A negatively charged aspartate sits beside a largely hydrophobic helix face on our target, an XRE family transcriptional regulator from Termititenax aidoneus. The binder is a nanobody. All structures and binding changes here are computed predictions, with nothing measured at the bench.

Target: MARAEEHYSPDWQVIKAVGQKIKAARLKKKLSIYKLSIYSGLNYVSISRIENGHKNLTVSTLYDLAKGLKVRAAELLV

Starting binder: QVQLVESGGGLVQPGGSLRLSCAASGIDGIVLAMGWYRQAPGKQRELVARSIGGDTTEYADSVKGRFTISRDNDKSTVYLQMNSLKPEDTAVYYCNILILSFRVPGQVSSWGQGTQVTVSS

The two are predicted to dock like this:
Amino acid sequence: MARAEEHYSPDWQVIKAVGQKIKAARLKKKLSIYKLSIYSGLNYVSISRIENGHKNLTVSTLYDLAKGLKVRAAELLV
Amino acid sequence: QVQLVESGGGLVQPGGSLRLSCAASGIDGIVLAMGWYRQAPGKQRELVARSIGGDTTEYADSVKGRFTISRDNDKSTVYLQMNSLKPEDTAVYYCNILILSFRVPGQVSSWGQGTQVTVSS
Repeated sequence: MARAEEHYSPDWQVIKAVGQKIKAARLKKKLSIYKLSIYSGLNYVSISRIENGHKNLTVSTLYDLAKGLKVRAAELLV
Repeated sequence: QVQLVESGGGLVQPGGSLRLSCAASGIDGIVLAMGWYRQAPGKQRELVARSIGGDTTEYADSVKGRFTISRDNDKSTVYLQMNSLKPEDTAVYYCNILILSFRVPGQVSSWGQGTQVTVSS
């Protein structure tokens, strides 16, 4: 097989690093997790687990967080 | 489907430099990380350098201070500047991209075909 192998399981080290970036963005905006849950429409517990690297992200969740933080989704990861 | 085009490998004398490039195309997701791994004969593949989110970098201890990873976000390209090369850096270097997929829930990781780096003793 000439193609590189694809993997579909989560990379939890990267997920933890991304969660830390989301937490930093929230704190920079001086928002509580509660306020972000209201603005994003996401469950409060889910936000906490995402920030701490204990929950896998989806594209839709990333966009909801970006909306709640009033940033573009790309800015959360770049 | 993501395609990765690696370049920049070759033969170099100890103390020399090389710059690896990896251009990604066909990205069907949001890029979480891009990086370089290497595999020497008889050894397991190991992380060399990884850029997470564009501003966080990780390096293997053996390359810190000598190698620098960078990204060109406009072209979805990652670079590895390798300075002060040593014989023990000889390996096949693989580009890796991790995306948050539009196609399936969660992450998809893809690997390039690799480029040989040989540091002559």

Numbering runs sequentially along each chain, not by an antibody scheme. Mutated residues are the binder's, and the residues they contact are the target's. Each mutant is built on the current lead, initially the starting binder.

## Mutant 1

Problem: Will Thr56Gln + Val108Arg let the binder engage the target more strongly?

Solution: No, far less strongly, the prediction says. Thr56 in CDR2 hydrogen-bonds to Lys21, and Val108 in CDR3 rests against Glu6 and Tyr8. The mutant has no reliable placement, leaving the cause open.

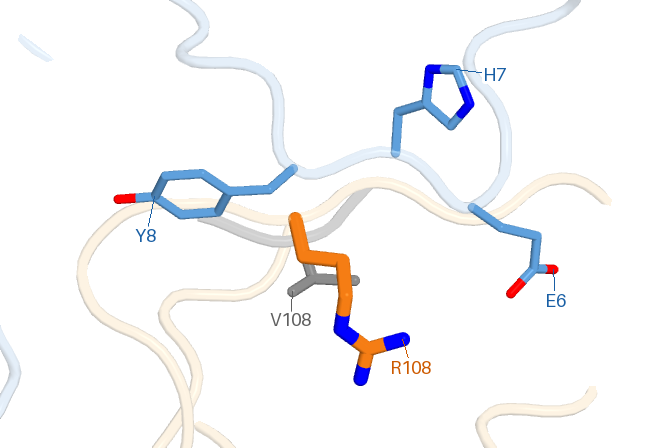
Val108Arg near target Glu6, His7 and Tyr8, with the old side chain gray, the new orange and target residues blue. The close-ups each come from a single predicted structure, whose polar contacts are dashed; the text goes by what most predictions agree on, which may be fewer bonds.

## Mutant 2

Problem: Does Leu98Val + Ile99Thr + Gln107Met, all in CDR3, make a better binder?

Solution: Yes, it is predicted to, and it becomes the current lead. Met107 trades a hydrogen bond to Asp11's backbone for side-chain packing there, keeping Ile15. Val98 keeps Val14 but releases Asp11, and position 99 makes no lasting contact either way. The credit cannot be divided.

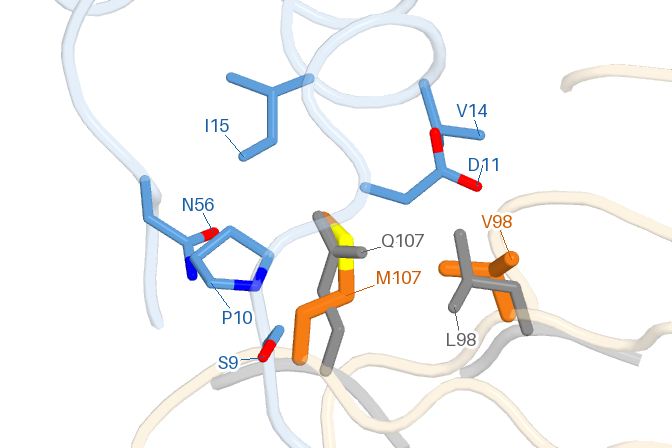
Gln107Met and Leu98Val near target Asp11, Val14 and Ile15.

## Mutant 3

Problem: With Leu32Tyr + Phe102Asp + Ser109Asn, does binding stay the same?

Solution: No, predicted binding collapses, with no dependable pose. Leu32 in CDR1 covers Val14, Val18 and Leu77, Phe102 meets Val59, and Ser109 pairs backbones with His7. Tyrosine may crowd its patch, and aspartate probably suits valine poorly.

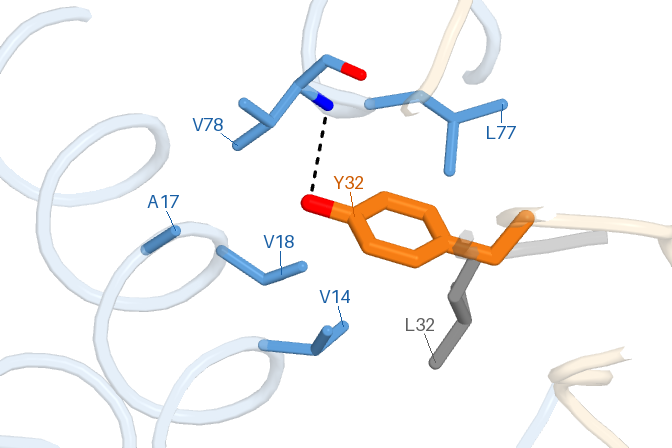
Leu32Tyr near target Val14, Val18 and Leu77.

## Mutant 4

Problem: Which binds more strongly, Gly53Leu + Glu58Asn in CDR2 or the current lead?

Solution: The mutant is predicted stronger and takes over. Gly53 offers a backbone hydrogen bond to Val78, whereas leucine reaches Ala17, Val18, Lys21 and Leu77. Position 58 has no steady partner before or after, so the added hydrophobic burial is a plausible, though unisolated, cause.

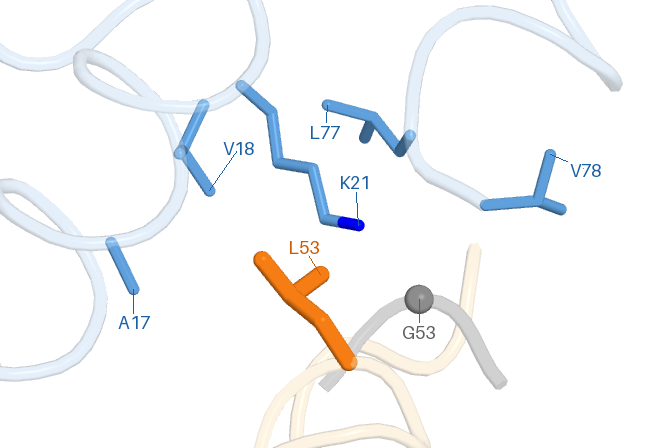
Gly53Leu near target Ala17, Val18, Lys21 and Leu77.

## Mutant 5

Problem: Does Leu53Gly + Met107Gln increase binding, decrease it or leave it unchanged?

Solution: Modelled binding decreases sharply. Gly53 only grazes Lys21 and Leu77, while Gln107 holds Ile15 but gives up Val14 and Asn56. Both reversions uncover nonpolar surface, which likely explains the loss.

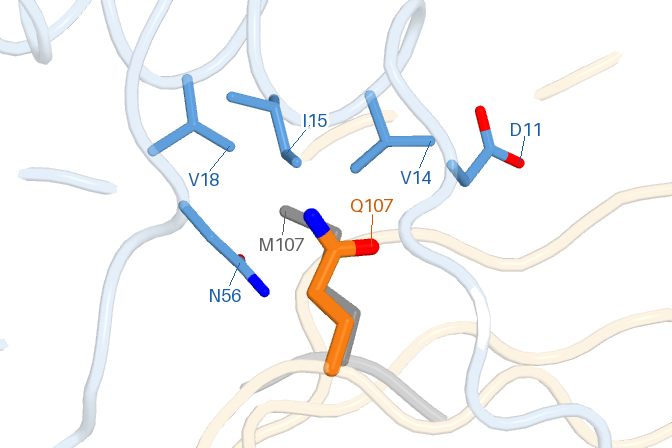
Met107Gln near target Val14, Ile15 and Asn56.

## Mutant 6

Problem: Does Ile52Val + Val98Asn + Ser110Leu bind more tightly?

Solution: No, predicted binding is much weaker. Val52 settles on Ala17 and Leu110 on Ala4 and Glu6, firming up marginal contacts, but binder Leu53 loses Ala17. Asn98 still meets Val14, where its polar amide may be costly to bury.

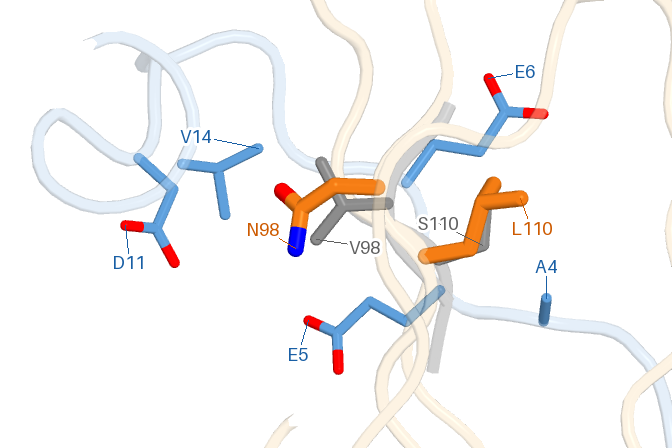
Ser110Leu and Val98Asn near target Ala4, Glu6 and Val14.

## Mutant 7

Problem: Will Leu100Arg + Met107Phe strengthen the grip?

Solution: No, the predicted grip is far weaker, and no convincing complex forms. Leu100 lies against Leu57, Thr58, Val59 and Leu62, probably a poor home for a charge. Phenylalanine's effect at the Ile15 contact cannot be separated.

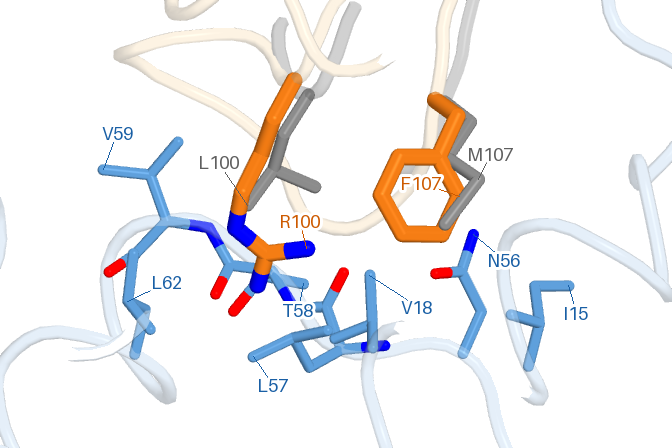
Met107Phe and Leu100Arg laid onto the current lead's pose, near target Ile15, Leu57 and Val59.

## Mutant 8

Problem: Is Leu100Ile + Met107Phe + Ser109His an improvement?

Solution: No, it is modelled as a much poorer binder. Phe107 swaps Asn56 for Val18, and His109 adds a hydrogen bond to Asp11, but Ile100 retains only Val59. Branching close to the backbone may shorten its reach.

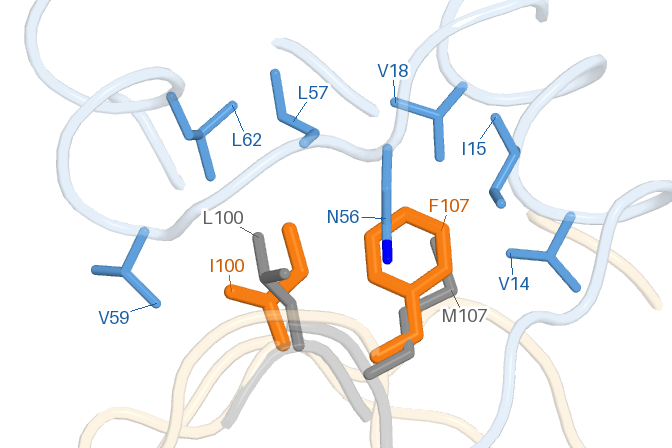
Met107Phe and Leu100Ile near target Ile15, Val18 and Val59.

## Mutant 9

Problem: Would binding hold steady with Arg50Asn + Leu100Ile + Ser101Leu?

Solution: No, it is expected to fall steeply. Arg50 in CDR2 forms a salt bridge with Asp11 and a hydrogen bond with Gln13, whereas neutral asparagine merely brushes Gln13. Ile100 again keeps only Val59, which Leu101, like serine, scarcely reaches.

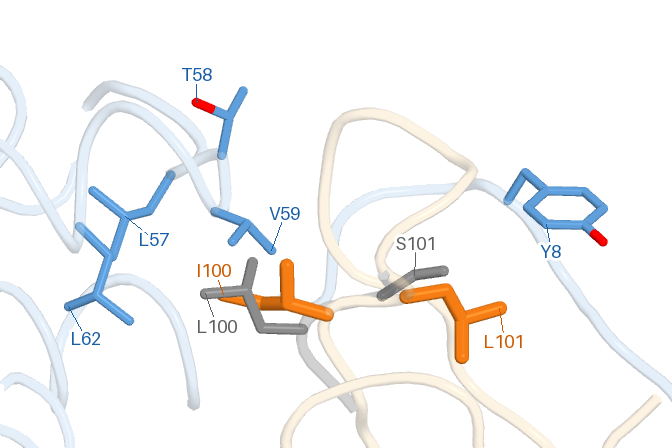
Leu100Ile and Ser101Leu near target Leu57, Val59 and Leu62.

## Mutant 10

Problem: How does Val104Ser + Met107Gln rank against the current lead?

Solution: The current lead is predicted far stronger. Ser104 lets go of Tyr8, and binder Arg103 loses its salt bridge to Glu6. Gln107 gives up Asn56 and regains its hydrogen bond to Asp11's backbone, apparently too little compensation.

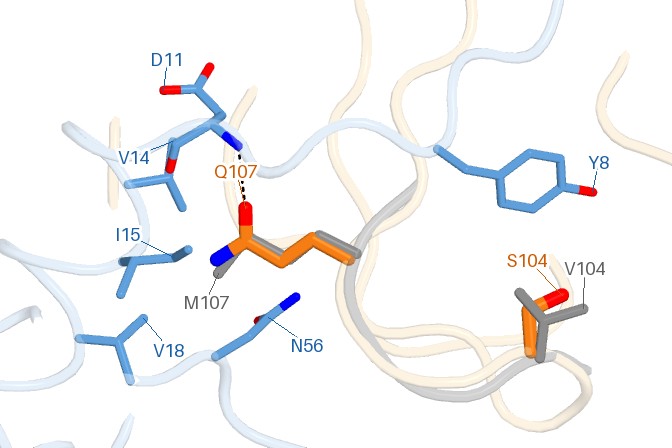
Met107Gln and Val104Ser near target Tyr8, Asp11 and Ile15.

## Mutant 11

Problem: What does Ile30Leu + Leu100Trp + Val108Ser do to binding?

Solution: Computed binding drops greatly. Trp100 adds Val18, Leu77 and a hydrogen bond to Leu57's backbone, but binder Leu32 loses Val18, perhaps displaced by the ring. Ser108 loses Glu6, and position 30 shifts its faint contact from Leu62 to Leu77.

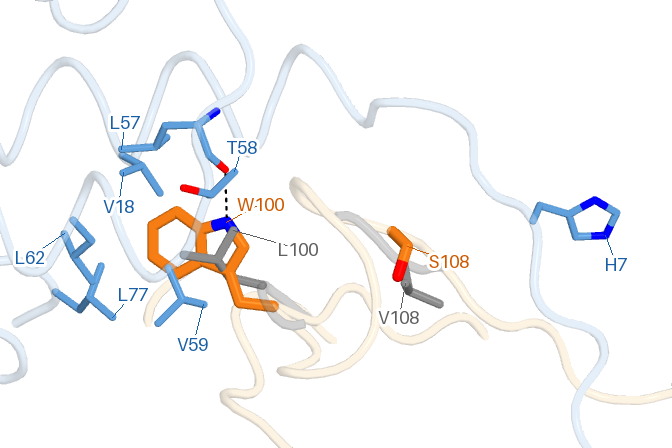
Leu100Trp and Val108Ser near target His7, Val18, Leu57 and Leu77.

## Mutant 12

Problem: Does Arg50Tyr + Gly106Ala + Ser110Ala tighten binding?

Solution: No, predicted binding is far looser. Tyr50 only skims Asp11 and Val14, forfeiting both of arginine's polar bonds, a likely cost. Positions 106 and 110 remain peripheral, while binder Val2 loses its backbone bond to Ala4.

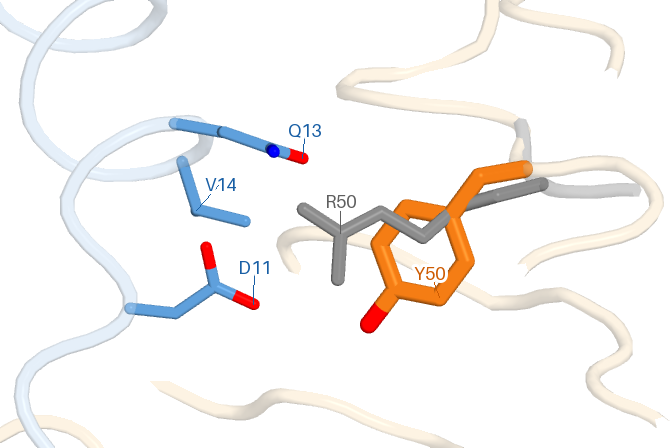
Arg50Tyr near target Asp11, Gln13 and Val14.

## Mutant 13

Problem: Will Arg50Asn + Met107Leu engage the target more strongly?

Solution: No, much less strongly in the model. Asn50 hydrogen-bonds to Gln13 but cannot supply a salt bridge. Leu107 keeps Val14 and Ile15, losing Asn56. The missing charge is again a suspect.

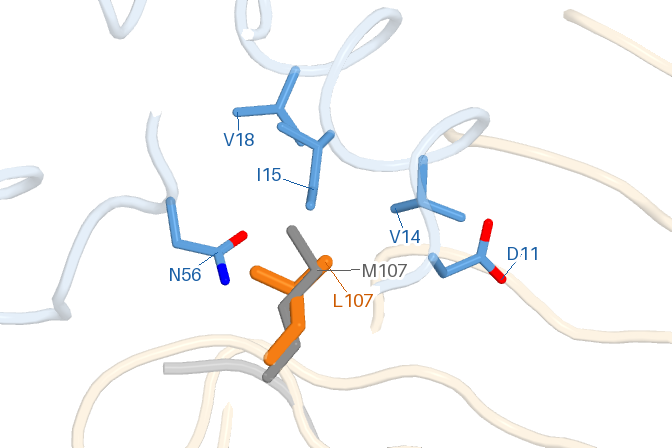
Met107Leu near target Val14, Ile15 and Asn56.

## Mutant 14

Problem: Is Val98Leu + Val104Ser + Val108Leu the better binder?

Solution: No, it is predicted to be far poorer. Leu98 adds Asp11, Ser104 adds a hydrogen bond to Tyr8, and Leu108 keeps Glu6 and Tyr8. These contacts do not explain the drop, though binder Gln3, Leu32 and Ser109 each lose some packing.

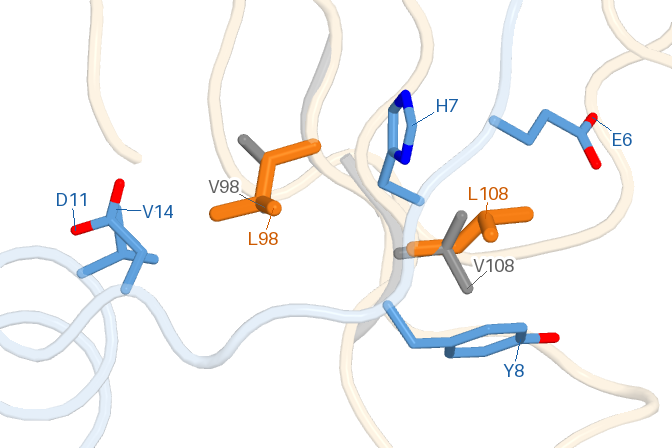
Val108Leu and Val98Leu near target Glu6, Tyr8, Asp11 and Val14.

## Mutant 15

Problem: If Val98Ile + Pro105Leu are the only differences, is binding unchanged?

Solution: No, predicted binding increases, giving a new current lead. Ile98 meets Asp11 as well as Val14. Pro105 just grazes Thr58, whereas leucine packs against Val59 and bonds to its backbone, perhaps through the amide hydrogen that proline lacks. Either mutation may contribute.

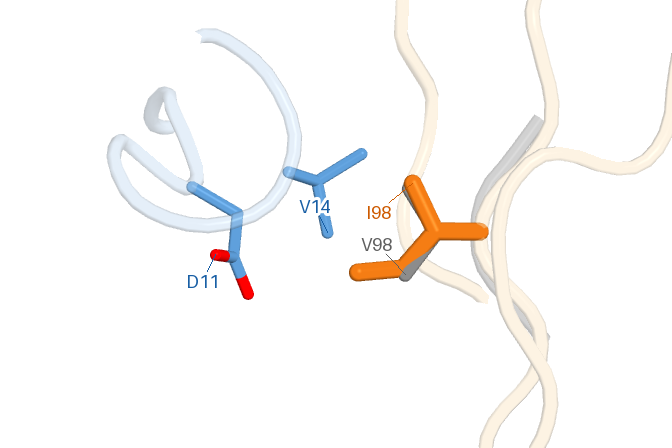
Val98Ile near target Asp11 and Val14.

## Mutant 16

Problem: Which is stronger, Ile52Leu + Ser101Gly or the current lead?

Solution: The current lead, by a wide predicted margin, and the mutant finds no trustworthy pose. Ile52 sits against Gln13 and Val14, while Ser101 hardly reaches Val59. Altered shape or a looser CDR3 could be responsible.

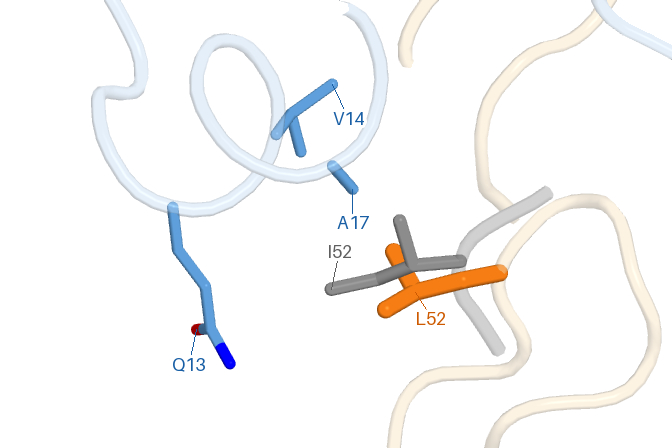
Ile52Leu laid onto the current lead's pose, near target Gln13, Val14 and Ala17.

## Mutant 17

Problem: Does Ile98Val + Leu105Tyr raise, lower or preserve binding?

Solution: It lowers modelled binding greatly. Val98 keeps Asp11 and Val14, but Tyr105 loses both the packing and the backbone bond with Val59, only brushing Thr58. That points toward position 105.

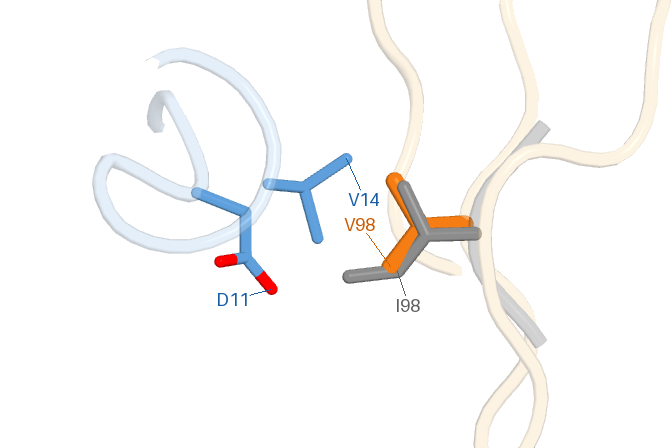
Ile98Val near target Asp11 and Val14.

## Mutant 18

Problem: Does Asp55Asn + Ser109Leu bind more tightly?

Solution: No, far less tightly by prediction. Neutralizing Asp55 removes its salt bridge with Lys21. Leu109 leaves the His7 backbone pairing for Tyr8, and binder Val2 and Leu4 lose their backbone bonds too, suggesting a disturbed strand pairing.

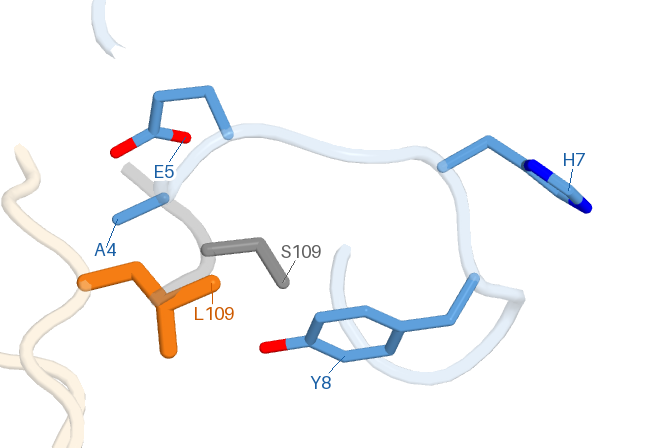
Ser109Leu near target His7 and Tyr8.

## Mutant 19

Problem: Will Arg50Gln + Leu105Phe improve engagement?

Solution: No, predicted engagement is weaker. Phe105 preserves both Val59 interactions. Gln50 reduces the Asp11 salt bridge to a hydrogen bond and loses Gln13, the likelier cost.

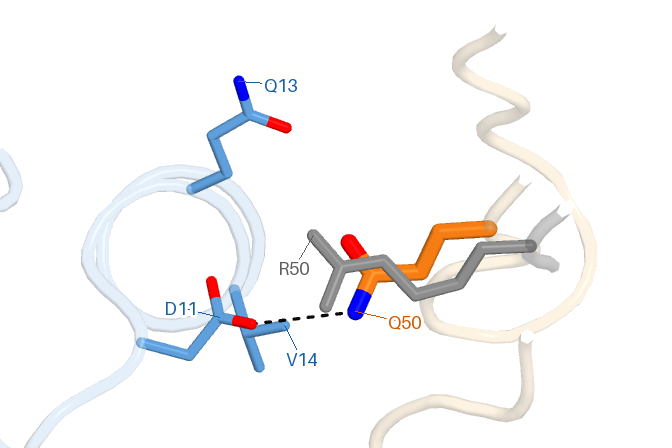
Arg50Gln near target Asp11, Gln13 and Val14.

## What this target wants

The best design overall is mutant 15, carrying Gly53Leu + Glu58Asn + Leu98Ile + Ile99Thr + Pro105Leu + Gln107Met. It is predicted to bind far better than the start, with a confidently modelled interface.

Final binder: QVQLVESGGGLVQPGGSLRLSCAASGIDGIVLAMGWYRQAPGKQRELVARSILGDTTNYADSVKGRFTISRDNDKSTVYLQMNSLKPEDTAVYYCNIITLSFRVLGMVSSWGQGTQVTVSS

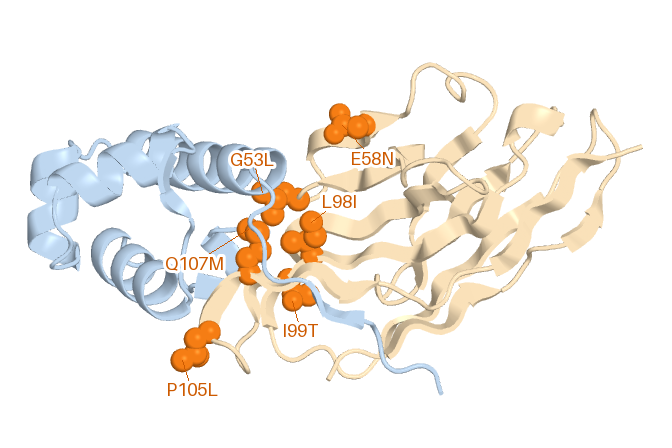
The final complex, target pale blue and binder pale orange, with side chains that differ from the start as orange spheres.

Mutations always come in groups here, so single-position preferences are inferences. The predictions favor aliphatic cover for the target's helix face: binder Leu32, Ile52, Leu53, Ile98 and Met107 across Val14, Ile15, Ala17 and Val18. Binder Leu100, Phe102 and Leu105 gather around target Val59, and binder Val104 and Val108 cover target Tyr8.

At the rim they favor complementary charges, with binder Arg50, Asp55 and Arg103 facing target Asp11, Lys21 and Glu6 respectively. Backbone bonds from binder Val2, Leu4, Ser109 and Trp111 hold the target's N-terminal segment.

They argue against neutralizing Arg50 or Asp55, disrupting that backbone pairing, and placing polar side chains on the hydrophobic patches. Even hydrophobic swaps need care, since mutants with isoleucine or tryptophan in place of Leu100 all fare poorly.